Designing an antibody against the molybdopterin synthase sulfur carrier subunit

The target, the molybdopterin synthase sulfur carrier subunit from Actinomycetes: MTRVSDKVTIQVRYFAGARAAAGIQEENIALPAGATVADAARAVSERHGEKLSGVLTACSFLLDGIAVRSPATRLSDGTQLDVLPPFAGG

The starting antibody Fv: VH: EVQLVQSGAEVKKPGASVKVSCKASGYNFAMSRIHWVRQAPGQGLEWIGGINVFVGLKHYRRKFQGRVTMTADTSTSTVYMELSSLRSEDTAVYYCARDAEGQLYFDYWGQGTLVTVSS VL: DVQVTQSPSSLSASVGDRVTITCRSSESLLNEDGYNRLSWYLHKPGKAPQLLIYEASNRASGVPDRFSGSGSGTDFTLTISSLQPEDFATYYCQQFRGYPTTFGQGTKVEIK

Predicted structure:
Amino acid sequence: MTRVSDKVTIQVRYFAGARAAAGIQEENIALPAGATVADAARAVSERHGEKLSGVLTACSFLLDGIAVRSPATRLSDGTQLDVLPPFAGG
Amino acid sequence: EVQLVQSGAEVKKPGASVKVSCKASGYNFAMSRIHWVRQAPGQGLEWIGGINVFVGLKHYRRKFQGRVTMTADTSTSTVYMELSSLRSEDTAVYYCARDAEGQLYFDYWGQGTLVTVSS
Amino acid sequence: DVQVTQSPSSLSASVGDRVTITCRSSESLLNEDGYNRLSWYLHKPGKAPQLLIYEASNRASGVPDRFSGSGSGTDFTLTISSLQPEDFATYYCQQFRGYPTTFGQGTKVEIK
């Protein structure tokens, strides 16, 4: 029987302006079981202060390399969340 | 065609609150980033804050923190801005504006909502 | 906070004139990818602002090619090559390199 944890731990990677605002390239965060991408975004926003919270309003996200199309997407333990600020202009 | 349609003009007394709506159409609202900008009579444009609808994150200009709340209702494709403890200097036209897919410029704007605060 | 300052604050011009408006930023507006986070808007009383230029030099969809933007880092210019009657308005630059995003004080272009 696989033990059910009260927490999931994910790896968060920050790119470009999000990395500059966070001051780190990556970190692990623990969230309650059942947490969503929106919950993870909120957690990192609260963790890193005003500079990152501003940048996050413009960010999109990948989960294990796949574009996240619903903020309600649930997180699995050990998954990777990429934080992508806008890269391209015209 | 992208459109942002705002609620109508409001007249309020000092100390009251106002809640302005901004209904979006013509694009995927769930991926929306909406900002609020105001212009007081005879003044330039002033950013109030923004909301990332996708993840529900908000960021407010410091002078408005504690007085402003931004929310979104995806079922109606509508963003709201509520400003409390109104003063006469809050008299302004309030605009919602779409951030062009997080590209950090505002490509579509609502028509504006005049909020008048007077005793 | 990053400040942007426009010059001049107002000007009078005739139809057909070349008009130049400058925007100076207190900090560089280049982002980590080399794009300038500077845009220009046209604003007429009773109307919503209209995006003209994004990323310093790209014209927004539907904007006539008489409008052009140039500059990088801290100094930027909006040029109207031949002023038309519909161009009499107030013009704003906006920086969005950092939060809060801020607008210049505006440049009112009036008919002579």

The site includes the target's helical residues between Ala38 and Ala58, the neighboring Cys59 and Phe61, a loop from Val68 to Pro71, and the tail from Pro86 onward. Antibody residues are marked heavy or light and numbered sequentially along each chain. Every structure and binding effect described here is computed, not measured. Each variant is built on, and compared with, the best design so far, called the template.

What does light Y99H do? In CDR-L3, light Tyr99 rests on the target's Gly54 and hydrogen bonds to its backbone and to Thr57.

Prediction: The swap destabilizes the complex, so the template stands. No reliable pose emerges, but the shorter histidine may fail to span tyrosine's contacts.

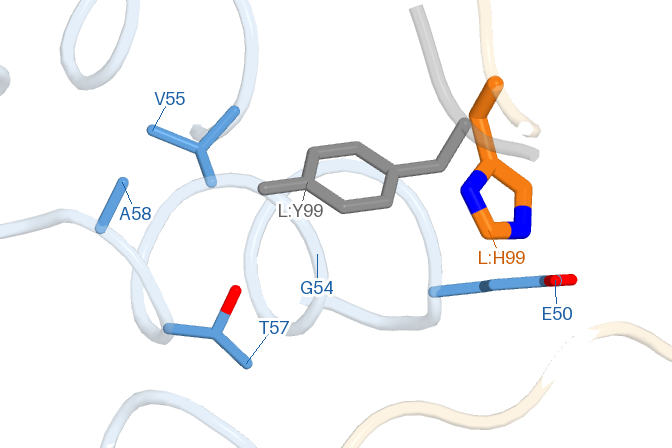
Light Y99H, with the old side chain in gray, the new one in orange, and target residues including Gly54 and Thr57 in blue. These views use one predicted model apiece and draw its polar contacts as dashes; the text counts only contacts that most of the models share.

What about heavy V55L/L104V with light Y99N? Heavy Val55 in CDR-H2 sits against the target's Ala38, Ala41 and Phe61, heavy Leu104 in CDR-H3 meets its Pro86, and light Tyr99 engages its Gly54 and Thr57.

Prediction: Together they destabilize the complex. The variant cannot be placed with confidence, and no single swap can be blamed.

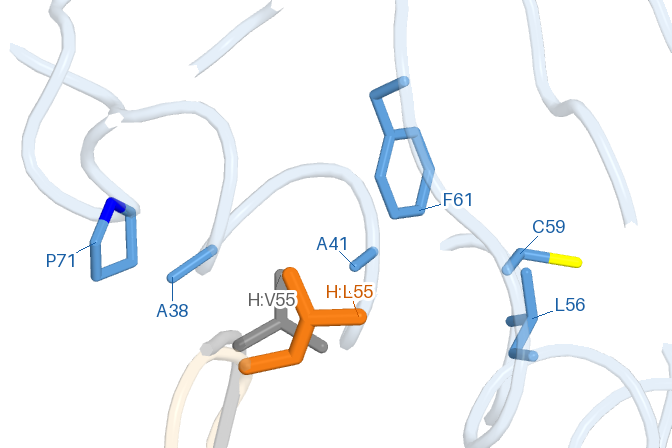
Heavy V55L among the target's Ala38, Ala41 and Phe61.

How does heavy L104M fare, changing only the leucine that lies on the target's Pro86?

Prediction: The complex is less stable. The new contacts are uncertain, though a branched leucine may suit the proline ring better than a flexible methionine does.

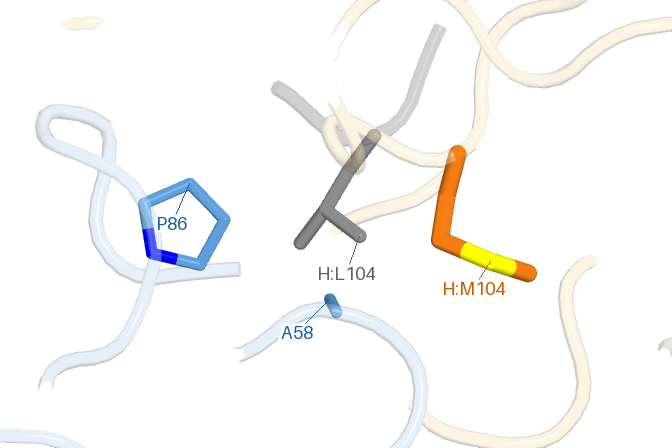
Heavy L104M beside the target's Ala58 and Pro86.

Does heavy K58A matter, given that this CDR-H2 lysine only grazes the target's Thr57?

Prediction: It stabilizes the complex and enters the template. Alanine hardly touches Thr57 either, but the pose shifts. Heavy Met31, His59 and Leu104 gain contact with the target's Arg69, Thr57 and Phe87, respectively, while heavy Phe54, Val55 and Leu57 lose its Arg69, Ala38 and Ala41. The benefit seems indirect, perhaps from letting the loop settle differently.

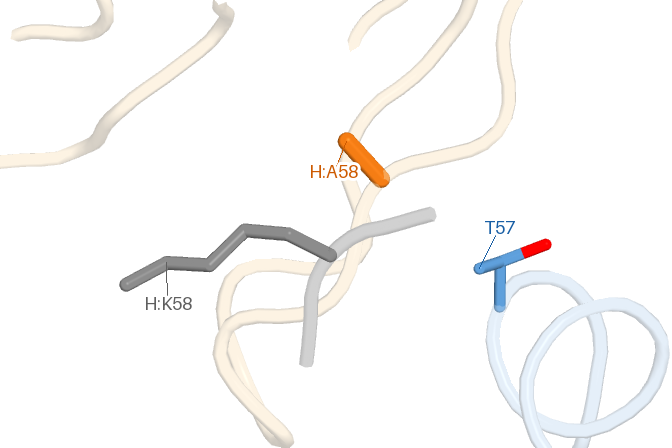
Heavy K58A near the target's Thr57.

What follows from heavy R33H with light G98S? Heavy Arg33 in CDR-H1 hydrogen bonds to the backbone of the target's Cys59, and light Gly98 brushes its Phe87.

Prediction: This pair destabilizes the complex and is set aside. With no dependable pose, the contacts cannot say which swap is responsible.

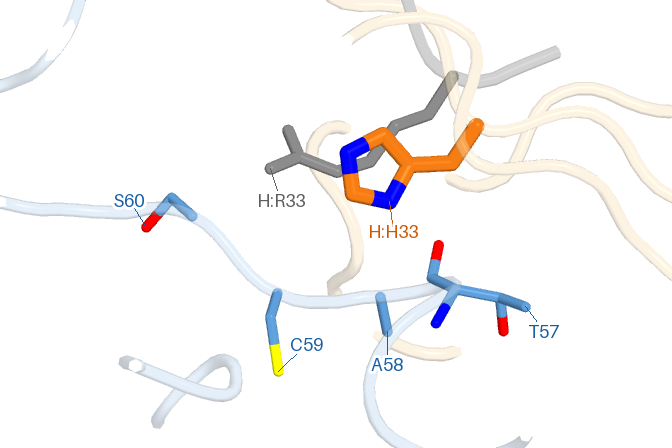
Heavy R33H with the target's Thr57, Ala58, Cys59 and Ser60.

And heavy D99L, which replaces a CDR-H3 aspartate that has no consistent contact with the target?

Prediction: A more stable complex results, and the swap is kept. Leucine lies against the target's Ala58, and the pose moves again. Heavy Asn52 trades a backbone hydrogen bond from the target's Thr57 to its Cys59. Heavy Phe54 and Val55 recover its Arg69 and Ala38, while heavy Met31 and His59 lose their recent gains. An alanine methyl group probably makes a better neighbor for leucine than for a charge that needs water around it.

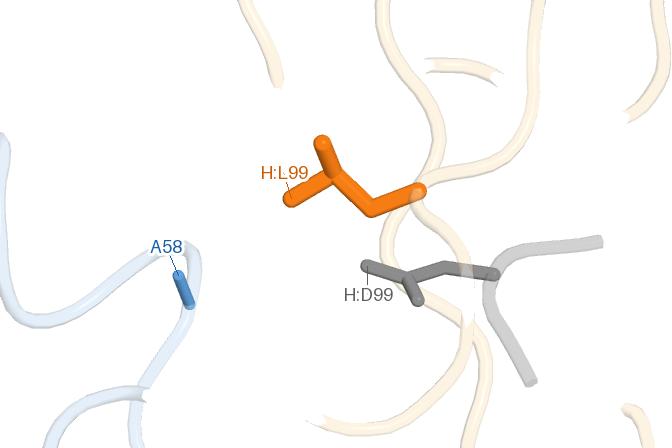
Heavy D99L next to the target's Ala58.

How does the complex respond to heavy F54Y/G102L with light E55W? Heavy Phe54 nestles against the target's Phe61 and its Val68 to Pro71 loop. Heavy Gly102 skims its Pro86 and Phe87, and light Glu55 hydrogen bonds to its Gly89 backbone.

Prediction: The complex is strongly destabilized. Every swap adds bulk, so crowding is plausible, but there is no trustworthy structure in which to locate it.

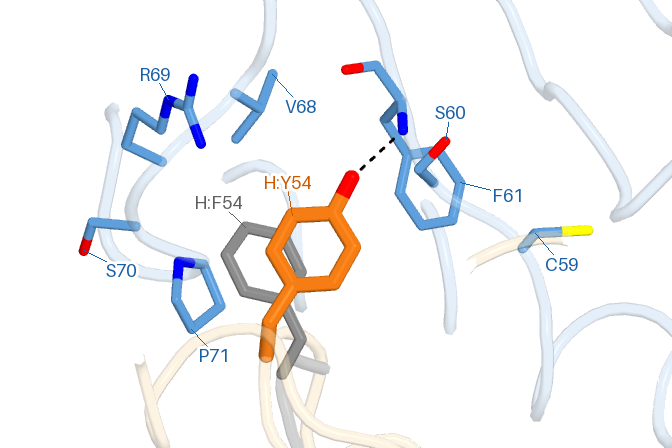
Heavy F54Y with the target's Phe61 and Val68 through Pro71.

What does heavy R33H do alone on the current template, where the arginine still bonds to the backbone of the target's Cys59?

Prediction: Here it stabilizes the complex and is carried forward. Histidine keeps the hydrogen bond and adds packing against the target's Thr57 and Ala58, although heavy Leu57 loses touch with its Leu56. A compact polar ring appears to fit this stretch well. The earlier setback could reflect light G98S or the absence of heavy Leu99.

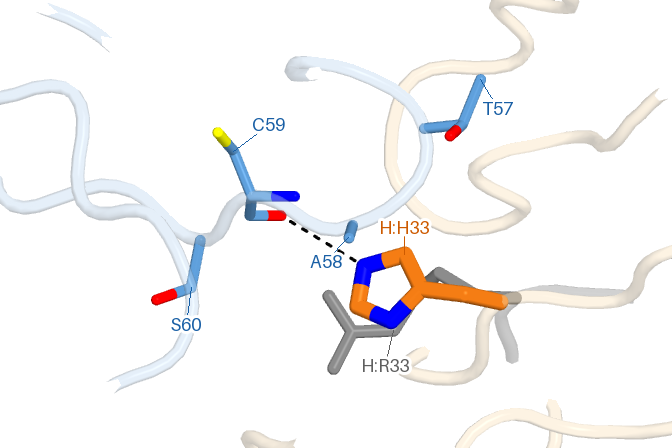
Heavy R33H alongside the target's Thr57 through Ser60.

What happens with heavy L57N, at a CDR-H2 leucine that leans on the target's Ala41 and Arg42?

Prediction: Stability falls sharply. The pose is unresolved, but asparagine is close to leucine in size, which suggests that this helix face needs a nonpolar partner.

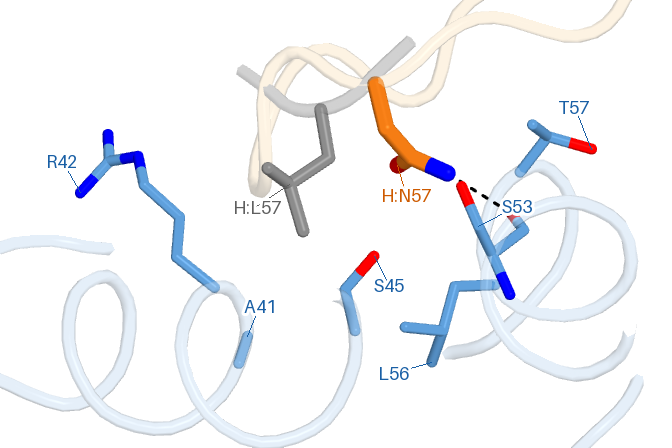
Heavy L57N facing the target's Ala41, Arg42 and Ser45.

Where does heavy N52Y with light E32I/R37I land? Heavy Asn52 hydrogen bonds to the backbone of the target's Leu56 and Cys59 and touches its Thr57. In CDR-L1, light Glu32 just reaches the target's Ala16, Gly17 and Ala20, while light Arg37 bonds to its Pro86 backbone.

Prediction: These swaps greatly destabilize the complex and leave no clear pose. Tyrosine may be too large for the asparagine's niche, though the light swaps could contribute.

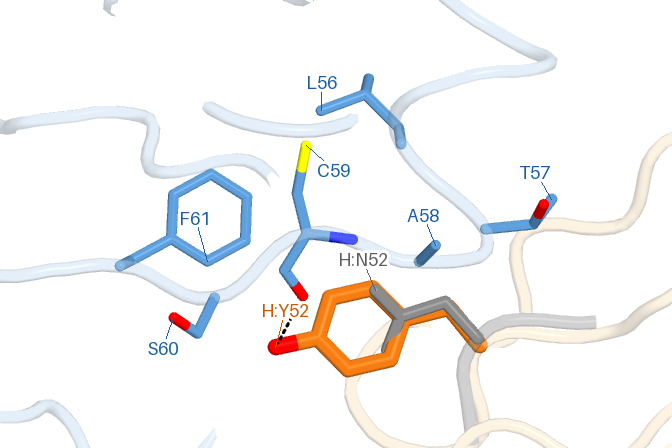
Heavy N52Y with the target's Leu56 through Phe61.

What of heavy H59N? This histidine lies along the target's Glu50, Ser53 and Gly54 and hydrogen bonds to Ser53.

Prediction: The swap destabilizes the complex by a wide margin. No firm geometry is available. Asparagine can also form hydrogen bonds, so the ring's reach and packing surface may be what is missing.

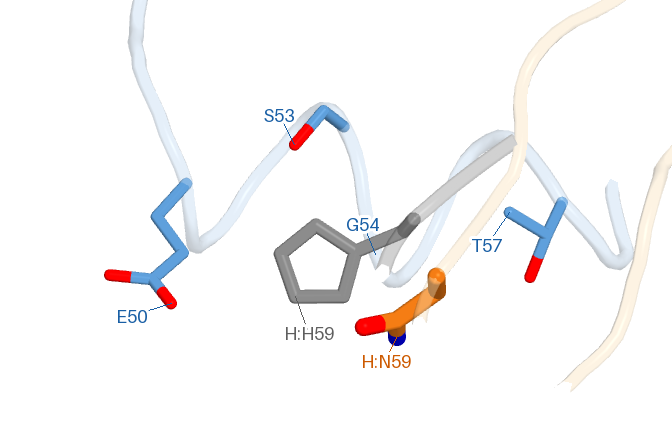
Heavy H59N near the target's Glu50, Ser53 and Gly54.

How about heavy N52R with light E32A/Y35W? Heavy Asn52 holds the target's backbone at Leu56 and Cys59, light Glu32 makes only glancing contact around its Gly17, and light Tyr35 rests on its Ala88.

Prediction: The complex is far less stable, and its arrangement is uncertain. A long arginine may be unable to reproduce asparagine's close backbone bonds, but its effect is not isolated.

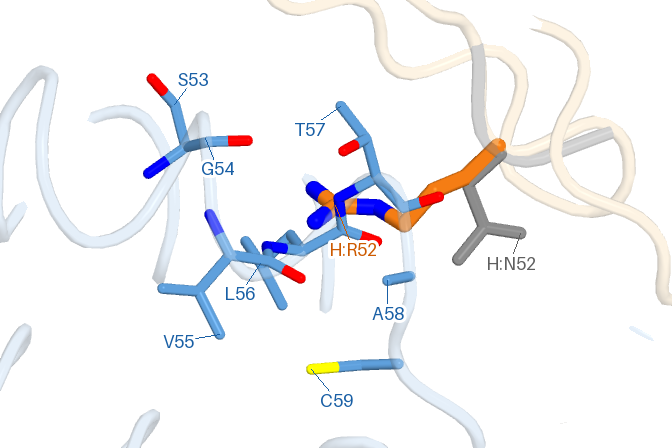
Heavy N52R, with the variant laid onto the template's pose, beside the target's Ser53 through Cys59.

What comes of heavy F54L/A58G/G102D? Heavy Phe54 contacts the target's Phe61 and Val68 to Pro71 loop, heavy Ala58 scarcely meets its Thr57, and heavy Gly102 skirts its Pro86 and Phe87.

Prediction: The combination stabilizes the complex and becomes the template. Leucine keeps the phenylalanine's partners, glycine remains peripheral, and aspartate adds only a faint contact with the target's Ser60. Light Tyr99 loses its hydrogen bond to the target's Thr57. These contacts do not explain the gain, and no swap can claim it alone.

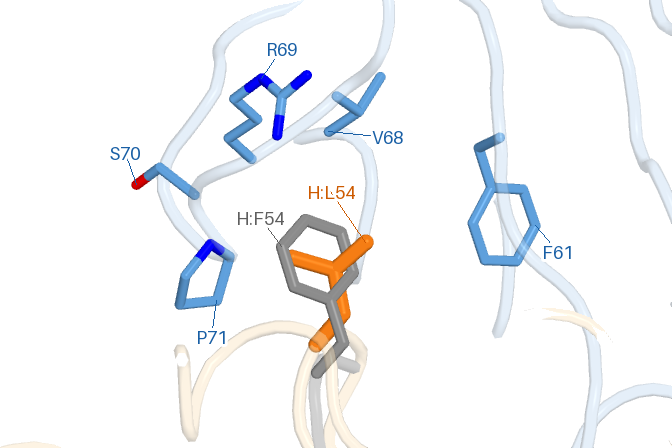
Heavy F54L against the target's Phe61 and Val68 through Pro71.

What if heavy L54F is paired with light R37T? Heavy Leu54 occupies that same patch, while light Arg37 bonds to the target's Pro86 backbone and touches its Ala88.

Prediction: Stability is essentially unchanged, and the template stays. Phenylalanine meets the same residues, threonine makes no lasting target contact, and light Tyr99 regains its bond to the target's Thr57. Either both swaps are tolerated or their effects cancel.

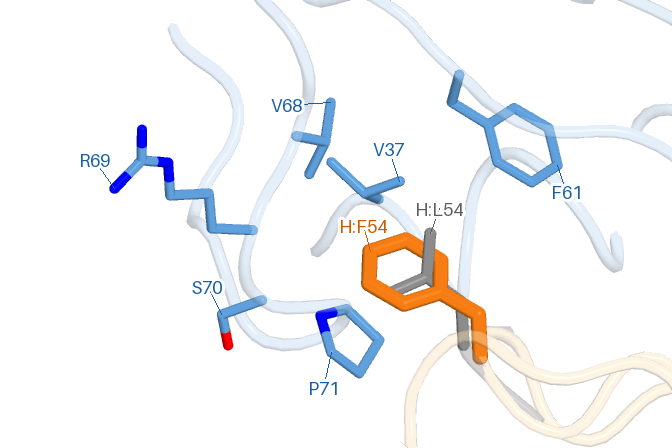
Heavy L54F with the target's Val37, Phe61 and Val68 through Pro71.

Which way does heavy M31D/H33Y/N52H go? In this template heavy Met31 touches the target's Arg69. Heavy His33 covers its Thr57 and Ala58 and bonds to its Cys59 backbone, and heavy Asn52 bonds to its backbone at Leu56 and Cys59.

Prediction: The variant severely destabilizes the complex. It has no convincing pose, but enlarging two residues that share one stretch of target backbone could disrupt their hydrogen bonds. The aspartate's role is unknown.

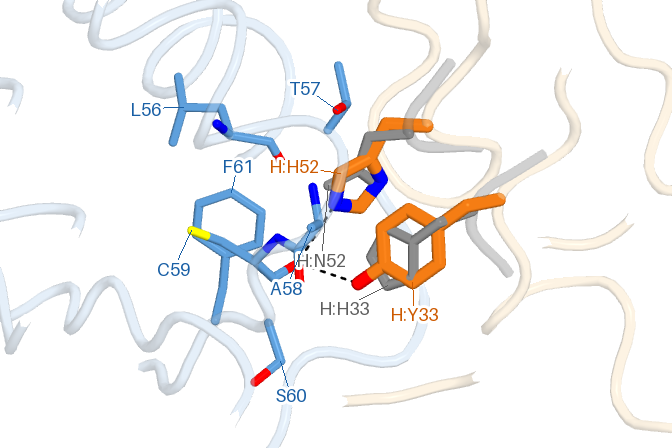
Heavy H33Y/N52H along the target's Leu56 through Phe61.

What is the effect of light R37L/Y99V? Light Arg37 engages the target's Pro86 backbone and Ala88, while light Tyr99 lies on its Gly54 and Val55 and bonds to the Gly54 backbone.

Prediction: The pair stabilizes the complex and is retained. Both hydrogen bonds go, but leucine now meets the target's Phe87 and valine still covers its Gly54. Heavy His35 gains a bond to the target's Thr57 backbone as heavy Asn52 stops packing on that residue. Compact nonpolar contacts may allow a closer fit, though the two swaps cannot be separated.

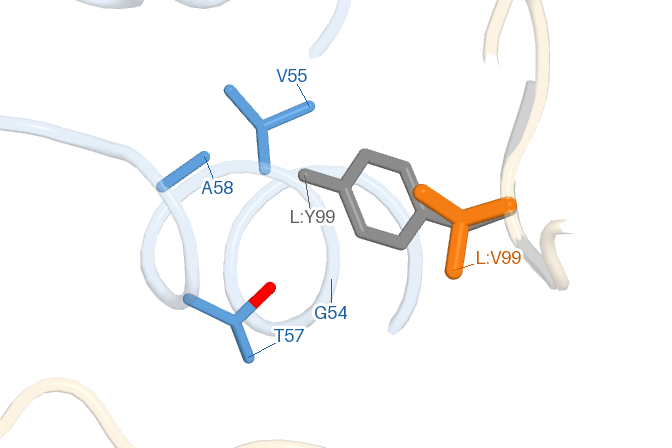
Light Y99V near the target's Gly54, Val55, Thr57 and Ala58.

This variant is the best overall, carrying heavy R33H/F54L/K58G/D99L/G102D and light R37L/Y99V. It is predicted to form a far more stable complex than the starting antibody, with a confidently modelled interface.

Its sequence: VH: EVQLVQSGAEVKKPGASVKVSCKASGYNFAMSHIHWVRQAPGQGLEWIGGINVLVGLGHYRRKFQGRVTMTADTSTSTVYMELSSLRSEDTAVYYCARLAEDQLYFDYWGQGTLVTVSS VL: DVQVTQSPSSLSASVGDRVTITCRSSESLLNEDGYNLLSWYLHKPGKAPQLLIYEASNRASGVPDRFSGSGSGTDFTLTISSLQPEDFATYYCQQFRGVPTTFGQGTKVEIK

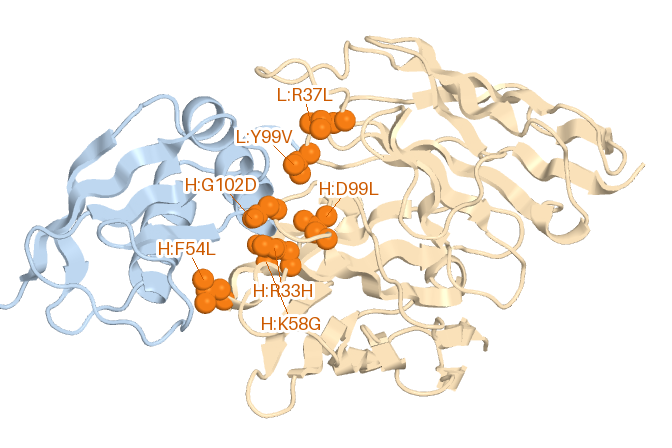
The whole final complex, with the target in pale blue, the antibody in pale orange, and side chains that differ from the start as orange spheres.

What, then, does this target want? At the center, the predictions favor compact polar side chains that hydrogen bond to its backbone from Leu56 to Cys59: heavy His33, His35 and Asn52. Nearby, heavy His59 supplies a polar ring for the target's Ser53 and Gly54, and heavy Arg62, never varied, forms a salt bridge with its Glu50.

Around that center they favor nonpolar packing: leucine or phenylalanine at heavy 54 against the target's Phe61 and adjoining loop, heavy Val55 and Leu57 on the helix around its Ala41, heavy Leu99 on its Ala58, and heavy Leu104 on its Pro86. Light Leu37 and Val99 are favored as a pair, and a small residue suits heavy 58.

The clearest things to avoid are asparagine at heavy 57 or 59, followed by methionine at heavy 104 and histidine at light 99. Larger replacements for heavy Asn52 also accompany large predicted losses, although always alongside other swaps.